Mutating an antibody against a DUF4258 protein

The surface this antibody covers belongs to a DUF4258 domain-containing protein from Actinomycetes. It takes in an acidic loop, a helix bearing positive charges, and a hydrophobic patch of isoleucines and phenylalanines. All structures and binding outcomes here are computational predictions, with no experimental measurements behind them.

The target sequence is MCRTLVAGVEWTRSADKHGVPREDALYAMMHADVSSEIDGEPGEQTIVYVGHPHGQTERYLEVIAAHRPPRTIVIFHVMPLTGQFRYLLHEGEAQ

The starting antibody Fv is VH: QVQLVQSGAEVKKPGASVKVSCKAFGYTFTDYAIHWVRQAPGQGLEWVGWIYPKDGKANYAQKFQGRVTMTRDTSISTAYMELSRLRSDDTAVYYCARGESPPYGLRIWGQGTMVTVSS VL: DIQMTQSPSSVSASVGDRVTIACRASESVIKLLNWYQQRPGKAPQLLIYAADELASGVPSRFSGSGSGTDFTLTINSLQPEDFATYYCQQALKRPRTFGGGTKLEIK

This is the structural model for those sequences.
């Protein structure tokens, strides 16, 4: 099967919808400030990552990926951080 | 070619148990969860639970906890759902469906098995 | 459990009409929202996944939209084969939960 994906990483159409460069999404995932597991399918882990698109900004991205053993990652949601996950950065400040 | 084929219709009395089978074809059975979804006559869809065939671990909706058991036999690519202490309101069509990674939905469904519980 | 509320519960429409069906989640499901079509006596069939992605082989007259808690299925220019029951389903948390369904009937 011929694919345009980086080995072991798959990107859905939904991951591309907000115009975030894939390199920025990968950086945010790999260097996330915080992450949280959400439910997915058995035999894999689905994780929300909140991190910067590169090392020279205060902007945040939210990236959601399903991690399928042994080495497959499906990135299906990438966008600038929204209110639905902003709380992950400020959990200790909720007072 | 990918398909799920379920066992035939069952008629049971209250208090009995039923075991429905779901045989997989055309794919590697151990790579995907099998979800079970039921539908009472004229009603909507209700998730019962899932099983991961590779390790046999199952997860059930709270409503069915203690009455449902999901198992599989990997040698014949078949999943099973057993529902015990049947009541008349367990009358439904029971579907199996193959799980897909997020963000994908349930693409492959069995044909359904009608289970009728009546005295 | 995440409760899914569909509206309307039924709709009567004519071939060629545009129909919109709403689905609301009791808490955010992000875009992990699927739509299924079920014809009488048949198993459900996946129509839309990820809120707005058409499943393989689904005609372009179908579309989905929404994120978070509020979602919409739209059918442009209804065809005779579109008269069926439609269900939304969230896939964020266990247990997976479905909306109550919307029966689309010919006027």
């Amino acid at each position: 099967m011929c694919r345009t994906l980086v080995a072991g990483v798959e990107w859905t159409r939904s991951a591309d919808k907000h115009g975030v460069p894939r390199e920025d999404a990968l950086y945010a995932m790999m260097h996330a400030d915080v992450s949280s597991e959400i439910d997915g399918e058995p035999g894999e882990q689905t994780i929300v990552y909140v991190g910067h698109p590169h090392g020279q900004t205060e902007r945040y991205l939210e990236v959601i990926a399903a991690h399928r053993p042994p080495r497959t990652i499906v990135i299906f949601h990438v966008m600038p951080l929204t209110g639905q996950f902003r709380y992950l950065l400020h959990e200790g400040e909720a007072q | 070619q990918v398909q799920l084929v379920q066992s035939g219709a069952e008629v049971k009395k209250p208090g009995a148990s039923v075991k429905v089978s779901c045989k997989a074809f055309g794919y590697t059975f151990t790579d995907y969860a099998i979800h079970w979804v039921r539908q009472a006559p004229g009603q909507g869809l209700e998730w019962v639970g899932w099983i991961y065939p590779k390790d046999g671990k199952a997860n059930y909706a709270q409503k069915f906890q203690g009455r449902v058991t999901m198992t599989r036999d990997t040698s014949i690519s078949t999943a099973y759902m057993e529902l015990s202490r049947l009541r008349s309101d367990d009358t439904a069509v029971y579907y199996c469906a193959r799980g897909e990674s997020p963000p994908y939905g349930l693409r492959i469904w069995g044909q359904g098995t009608m289970v009728t519980v009546s005295s | 459990d995440i409760q899914m509320t569909q509206s309307p519960s039924s709709v009567s429409a004519s071939v060629g009409d545009r129909v919109t069906i709403a689905c609301r989640a009791s808490e955010s499901v992000i875009k992990l929202l699927n739509w299924y079509q079920q014809r009488p006596g048949k198993a459900p069939q996946l129509l839309i996944y990820a809120a707005d992605e058409l499943a393989s082989g689904v005609p372009s007259r179908f579309s989905g939209s929404g994120s978070g808690t509020d979602f919409t299925l739209t059918i442009n220019s209804l065809q005779p084969e579109d008269f069926a029951t439609y269900y939304c389903q969230q896939a964020l948390k266990r247990p997976r939960t479905f909306g109550g369904g919307t029966k689309l009937e010919i006027k």

Numbering is sequential along each chain and follows no antibody scheme. Binder residues carry the prefix VH or VL, and residues without a prefix are the target's. Each mutant is made from, and compared with, the best design so far, called the incumbent.

What would you expect if VL L32Y were applied to the starting binder? Expect weaker binding. In CDR-L1, the leucine rests against F76 in the hydrophobic patch. Tyrosine keeps that contact and reaches I38 and I64, while VL I30 loses touch with I64. The ring may fit less comfortably despite touching more of the target. The starting design remains the incumbent.

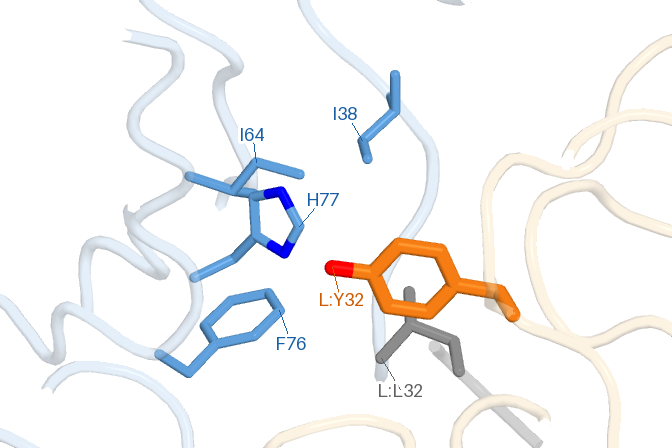
VL L32Y beside I38, I64, F76 and H77, with the old side chain gray, the new one orange and target residues blue. These views use one predicted model apiece and draw its polar contacts as dashes; the text follows the consensus of the predictions, so the two can differ.

Would VH E100K make this binder worse or better? Worse, by prediction. This CDR-H3 glutamate only grazes E41, whereas lysine lies against R68, placing positive charges side by side. Repulsion plausibly outweighs the packing gained elsewhere, and VL E53 also loses its salt bridge to K17.

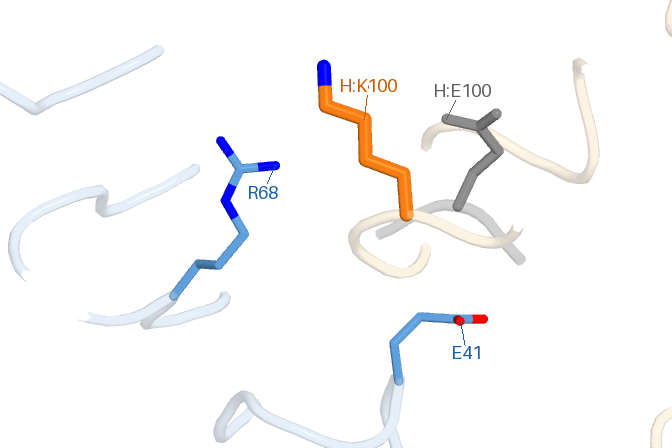
VH E100K with target E41 and R68.

Would VL E53D/VL L92Y be a step backward? No, the prediction is more like standing still. The shorter aspartate in CDR-L2 keeps the salt bridge to K17 but gives up the one to R13. In CDR-L3, tyrosine retains leucine's contact with I38, adds F85 and hydrogen-bonds to Q84. Gains and losses may cancel, and neither mutation is kept.

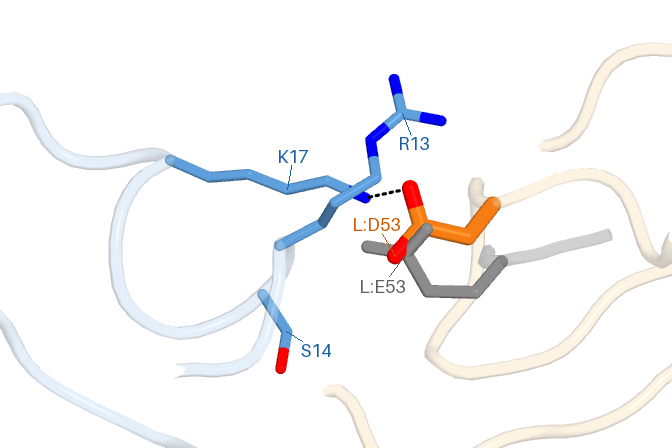
VL E53D with target R13, S14 and K17.

Is the VH E100R/VH S101T mutant worth pursuing? No, it is predicted to bind worse. Arginine forms a salt bridge with E44 but, like the earlier lysine, brings positive charge up against R68. Threonine touches A66 and V74 and preserves serine's hydrogen bond to E44, while dropping the one to R68. Either change around R68 could be responsible.

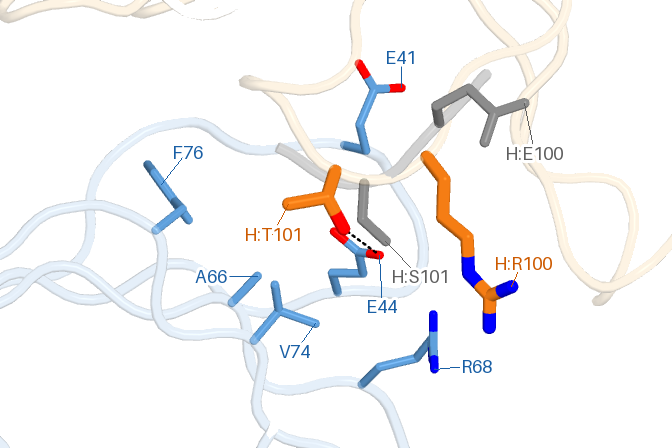
VH E100R/VH S101T with target E44, A66, R68 and V74 among the neighbors.

If VH S101E/VL E53Y went into the binder, would the complex be more or less stable? Less stable, as modelled. The new CDR-H3 glutamate trades serine's hydrogen bonds to E44 and R68 for a salt bridge with R68. Tyrosine lies along R13, S14 and K17 on the helix but has no charge to maintain the salt bridges there. The binder also shifts on the target, further obscuring which mutation is at fault.

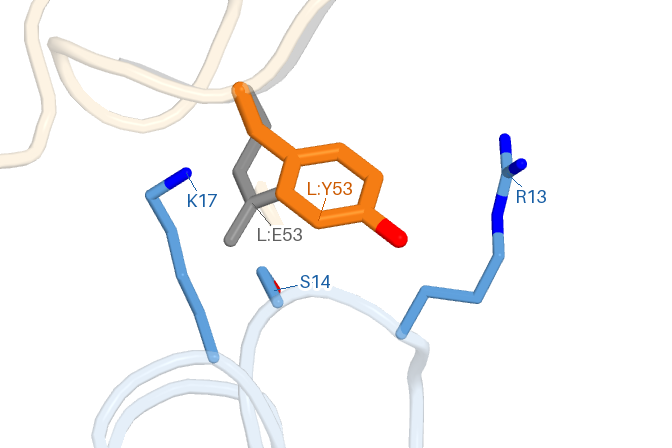
VL E53Y with target R13, S14 and K17, the old binder superimposed on the new pose.

What would you expect from VL L32W? Expect binding to weaken. Tryptophan extends leucine's contact with F76 to I64 and H77, and VH Y104 gains hydrogen bonds to T12 and S14, while VL I30 leaves I64. Both aromatic replacements add contacts and fare worse, which suggests that this spot suits a smaller, aliphatic side chain.

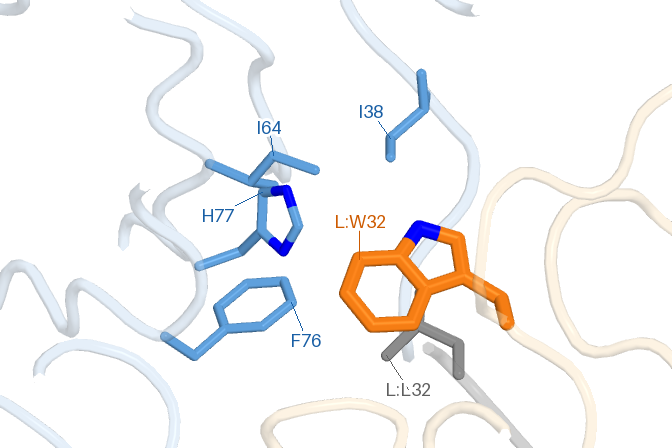
VL L32W with target I38, I64, F76 and H77.

Hypothetically, would VL L92F make binding worse or better? Better, the prediction says, and this mutant becomes the incumbent. Leucine touches I38, while phenylalanine spans I38 and F85, probably burying more hydrophobic surface. Tyrosine reached both as well, but its hydroxyl or its companion mutation may have masked any benefit. VL I30 again loses I64, so that loss alone is a poor explanation for the earlier setbacks.

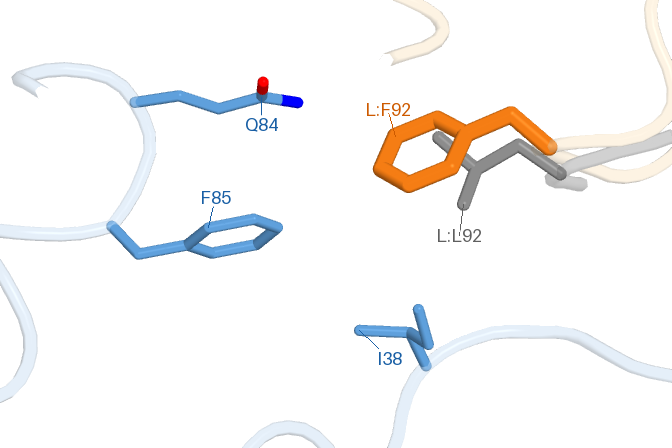
VL L92F with target I38, Q84 and F85.

Would VH Y52L/VL R94N be a step backward for the new incumbent? Yes, predicted binding worsens sharply. Both positions face the acidic loop. The CDR-H2 tyrosine covers P42 and G43, but leucine reaches only P42. In CDR-L3, asparagine preserves arginine's packing and backbone hydrogen bond with D39, but not the salt bridge. The hold on the loop appears to loosen from both sides, with neither mutation's share isolated.

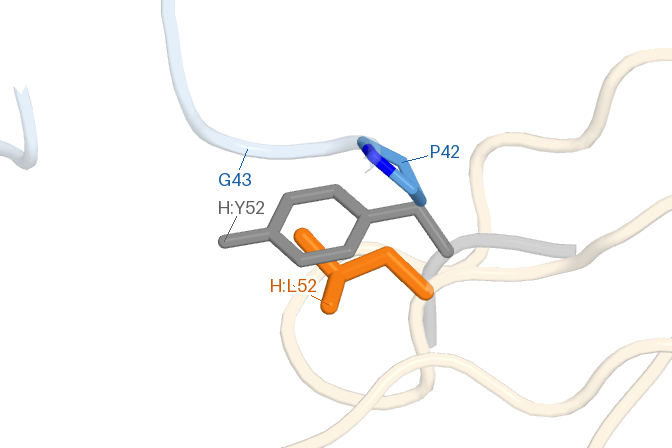
VH Y52L with target P42 and G43.

Is VH D55N worth pursuing for binding? No, its computed binding is worse. Neither aspartate nor asparagine at this CDR-H2 position makes lasting contact with the target. On the other chain, VL F92 loses its contact with F85, but the contacts do not explain how removing this charge would cause that.

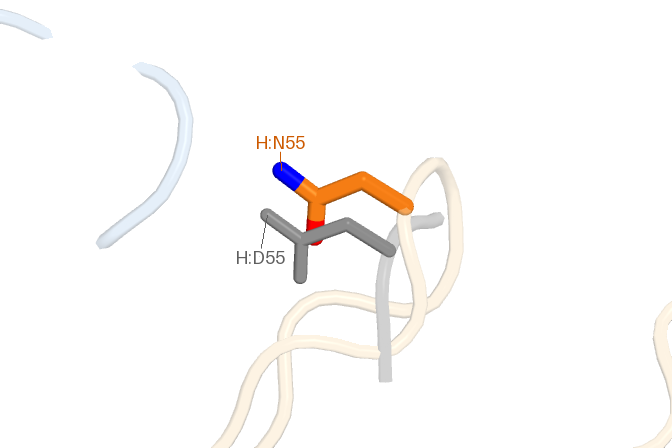
VH D55N, with no target residue near enough to draw.

With VL I30L, would the complex be more or less stable? It is predicted to be less stable. In the incumbent, this CDR-L1 isoleucine nestles against H77 and F85, and leucine keeps only F85. The side chains are equal in size, so the position of the branch seems to matter.

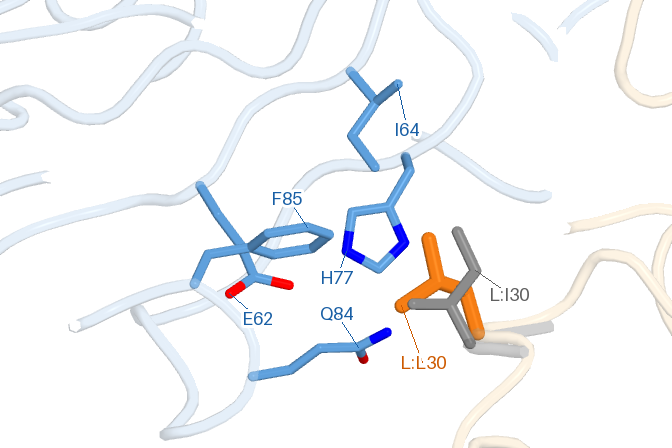
VL I30L with target E62, I64, H77, Q84 and F85.

What would you expect if VH L106Y/VL K31E were applied? Expect stronger binding, probably. Both mutations join VL L92F in the new incumbent. Neither leucine nor tyrosine at VH 106, in CDR-H3, settles against the target. The CDR-L1 lysine has no lasting contact either, whereas glutamate leans on H77 and hydrogen-bonds to it. The swap also removes a positive charge that sat near K17 in the starting design. That is an appealing explanation, but an indirect contribution from the tyrosine cannot be excluded. The gain comes even though VL E53 loses its salt bridge to K17 and VL R96 its hydrogen bond to the G40 backbone.

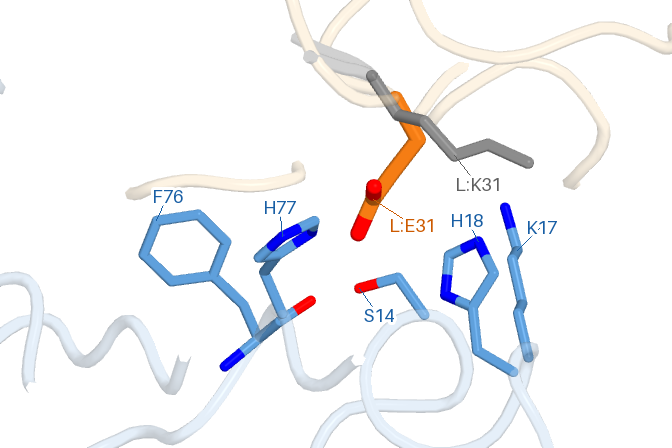
VL K31E with target S14, K17, H18, F76 and H77.

Would VH Y104H/VL R94Y make this binder worse or better? Neither, as computed, so the incumbent stays. The CDR-H3 tyrosine only brushes T12, and histidine finds no firm partner. At VL 94, tyrosine forfeits the salt bridge to D39 but keeps the other contacts with it, lies against G40, and hydrogen-bonds to E41 and the G40 backbone. These additions may offset both that loss and the broken salt bridge between VL R96 and E41.

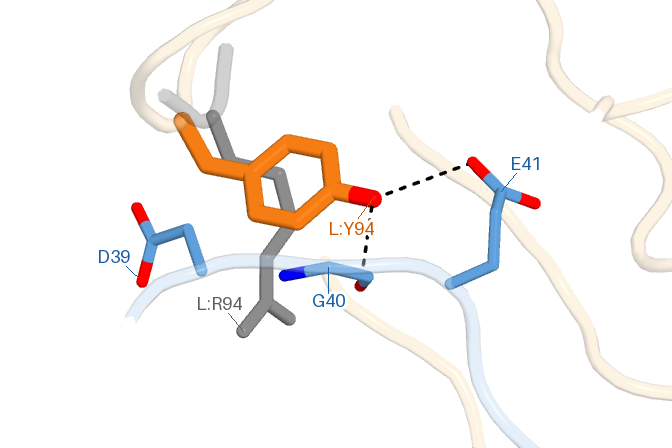
VL R94Y with target D39, G40 and E41.

Would VH W50M/VH G99K be a step backward? Yes, a large one in predicted binding. The CDR-H2 tryptophan presents a broad face to E41 and P42, while methionine meets only P42. Lysine forms a salt bridge with E41, which the CDR-H3 glycine scarcely reached, yet this does not rescue the pair. Losing the ring, fitting a long side chain where there was none, or both may be costly.

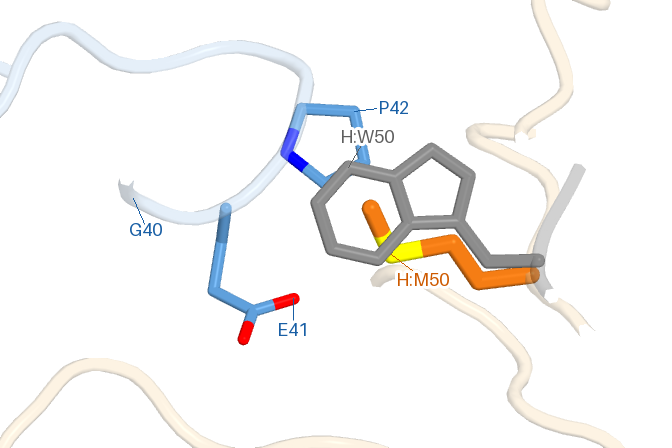
VH W50M with target G40, E41 and P42.

Is the VH A33S/VL E53V mutant worth pursuing? No, it is expected to bind worse. Serine in CDR-H1 keeps alanine's contact with P42 and adds a hydrogen bond to E41. Valine, however, hardly reaches R13, where glutamate supplied both packing and a salt bridge. As with the tyrosine tried at VL 53, losing the acid is a plausible cause, though both came with a second mutation.

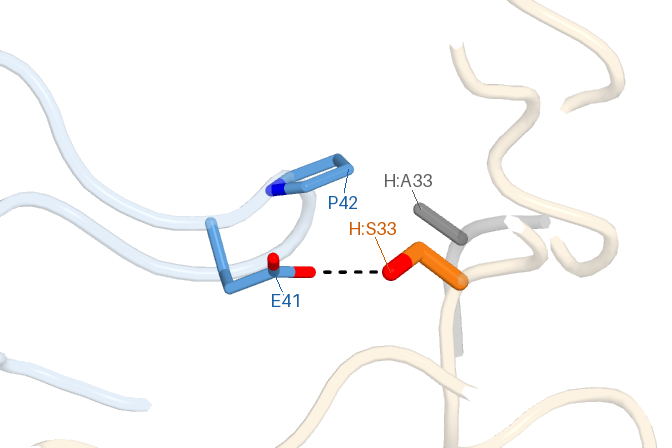
VH A33S with target E41 and P42.

If VH Y104F went in, would the complex be more or less stable? About equally stable, by prediction. Phenylalanine settles against T12 and F76, where tyrosine merely skimmed T12. The hydroxyl appears dispensable, but the added packing brings no clear benefit, and the mutation is not kept.

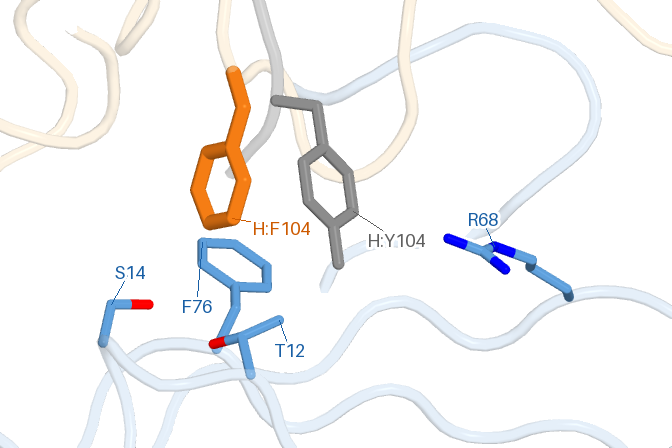
VH Y104F with target T12, S14, R68 and F76.

What would you expect from VL E31D/VL E53D? Expect roughly unchanged binding. At VL 31, aspartate keeps the hydrogen bond to H77 without glutamate's packing. At VL 53, it keeps both the packing and the salt bridge with R13. The acidic groups seem to matter more than side-chain length, and the incumbent keeps its glutamates.

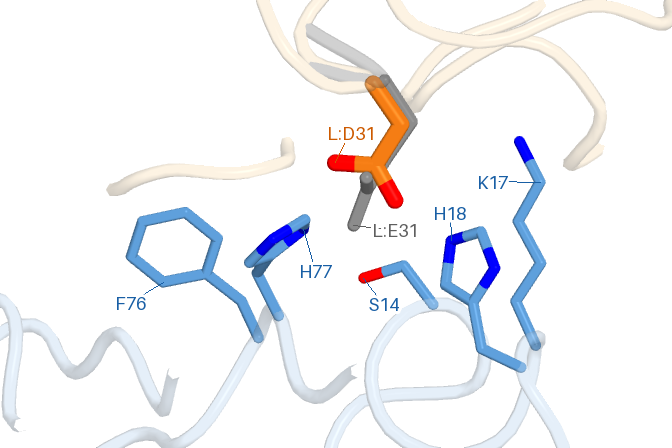
VL E31D with target S14, K17, H18, F76 and H77.

Hypothetically, would VL F92N/VL R96Y make binding worse or better? Worse, as modelled. Asparagine abandons phenylalanine's contact with F85 and only grazes D39. Tyrosine replaces arginine's salt bridges to D39 and E41 with glancing contact at D39 and G40. CDR-L3 thus loses a hydrophobic contact and a charge pairing together, and either could account for the decline.

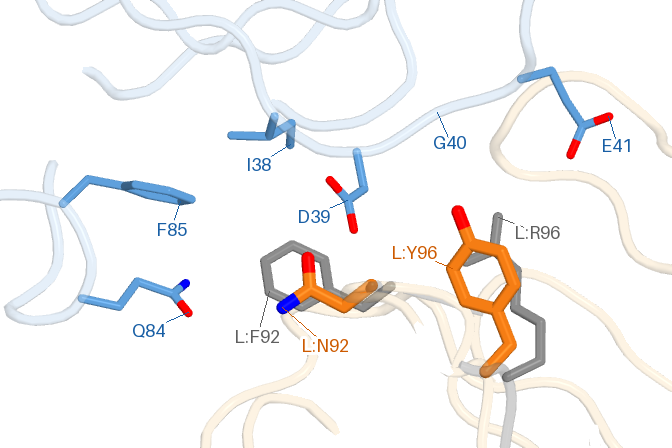
VL F92N/VL R96Y with target I38, D39, G40, E41, Q84 and F85.

The best design overall is VH L106Y/VL K31E/VL L92F, which is predicted to bind far better than the starting antibody.

Its sequence is VH: QVQLVQSGAEVKKPGASVKVSCKAFGYTFTDYAIHWVRQAPGQGLEWVGWIYPKDGKANYAQKFQGRVTMTRDTSISTAYMELSRLRSDDTAVYYCARGESPPYGYRIWGQGTMVTVSS VL: DIQMTQSPSSVSASVGDRVTIACRASESVIELLNWYQQRPGKAPQLLIYAADELASGVPSRFSGSGSGTDFTLTINSLQPEDFATYYCQQAFKRPRTFGGGTKLEIK

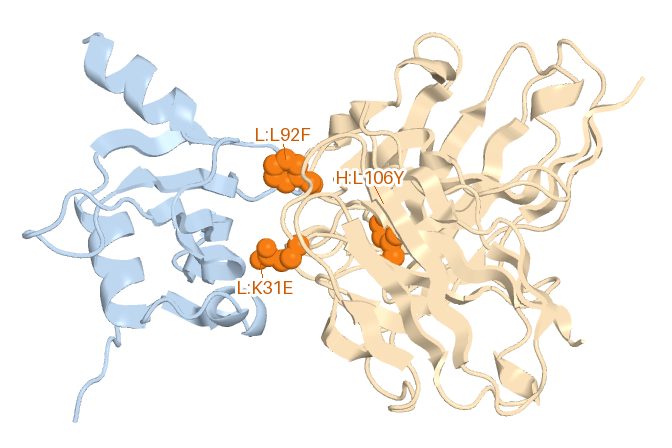
The final complex, with the target pale blue, the binder pale orange and the side chains that differ from the start as orange spheres.

At the target's acidic loop, the predictions favor aromatic cover together with partners for the acids. VH W50 and VH Y52 lie over P42 alongside VH A33, VH H35 hydrogen-bonds to E41, and VL R94 and VL R96 supply positive charge. The steepest declines come from paired mutations at this loop, although tyrosine appears tolerable at VL 94.

On the hydrophobic patch, they favor a particular shape at each position: phenylalanine at VL 92 against F85, isoleucine at VL 30, and leucine at VL 32, which shares F76 with VH P102 and VH P103. Toward H77 and the basic helix, they favor acids of either length at VL 31 and VL 53, although that evidence comes from paired mutations. VH S101 provides a small hydrogen-bonding partner for E44 and R68, and VH D55 and VH Y106 belong to the favored design despite having no clear role at the interface.

The predictions argue against positive charge at VH 100 beside R68, bulky rings at VL 32, uncharged residues at VL 53, and stripping the aromatic cover from P42. They also caution against choosing a side chain simply because it touches more of the target.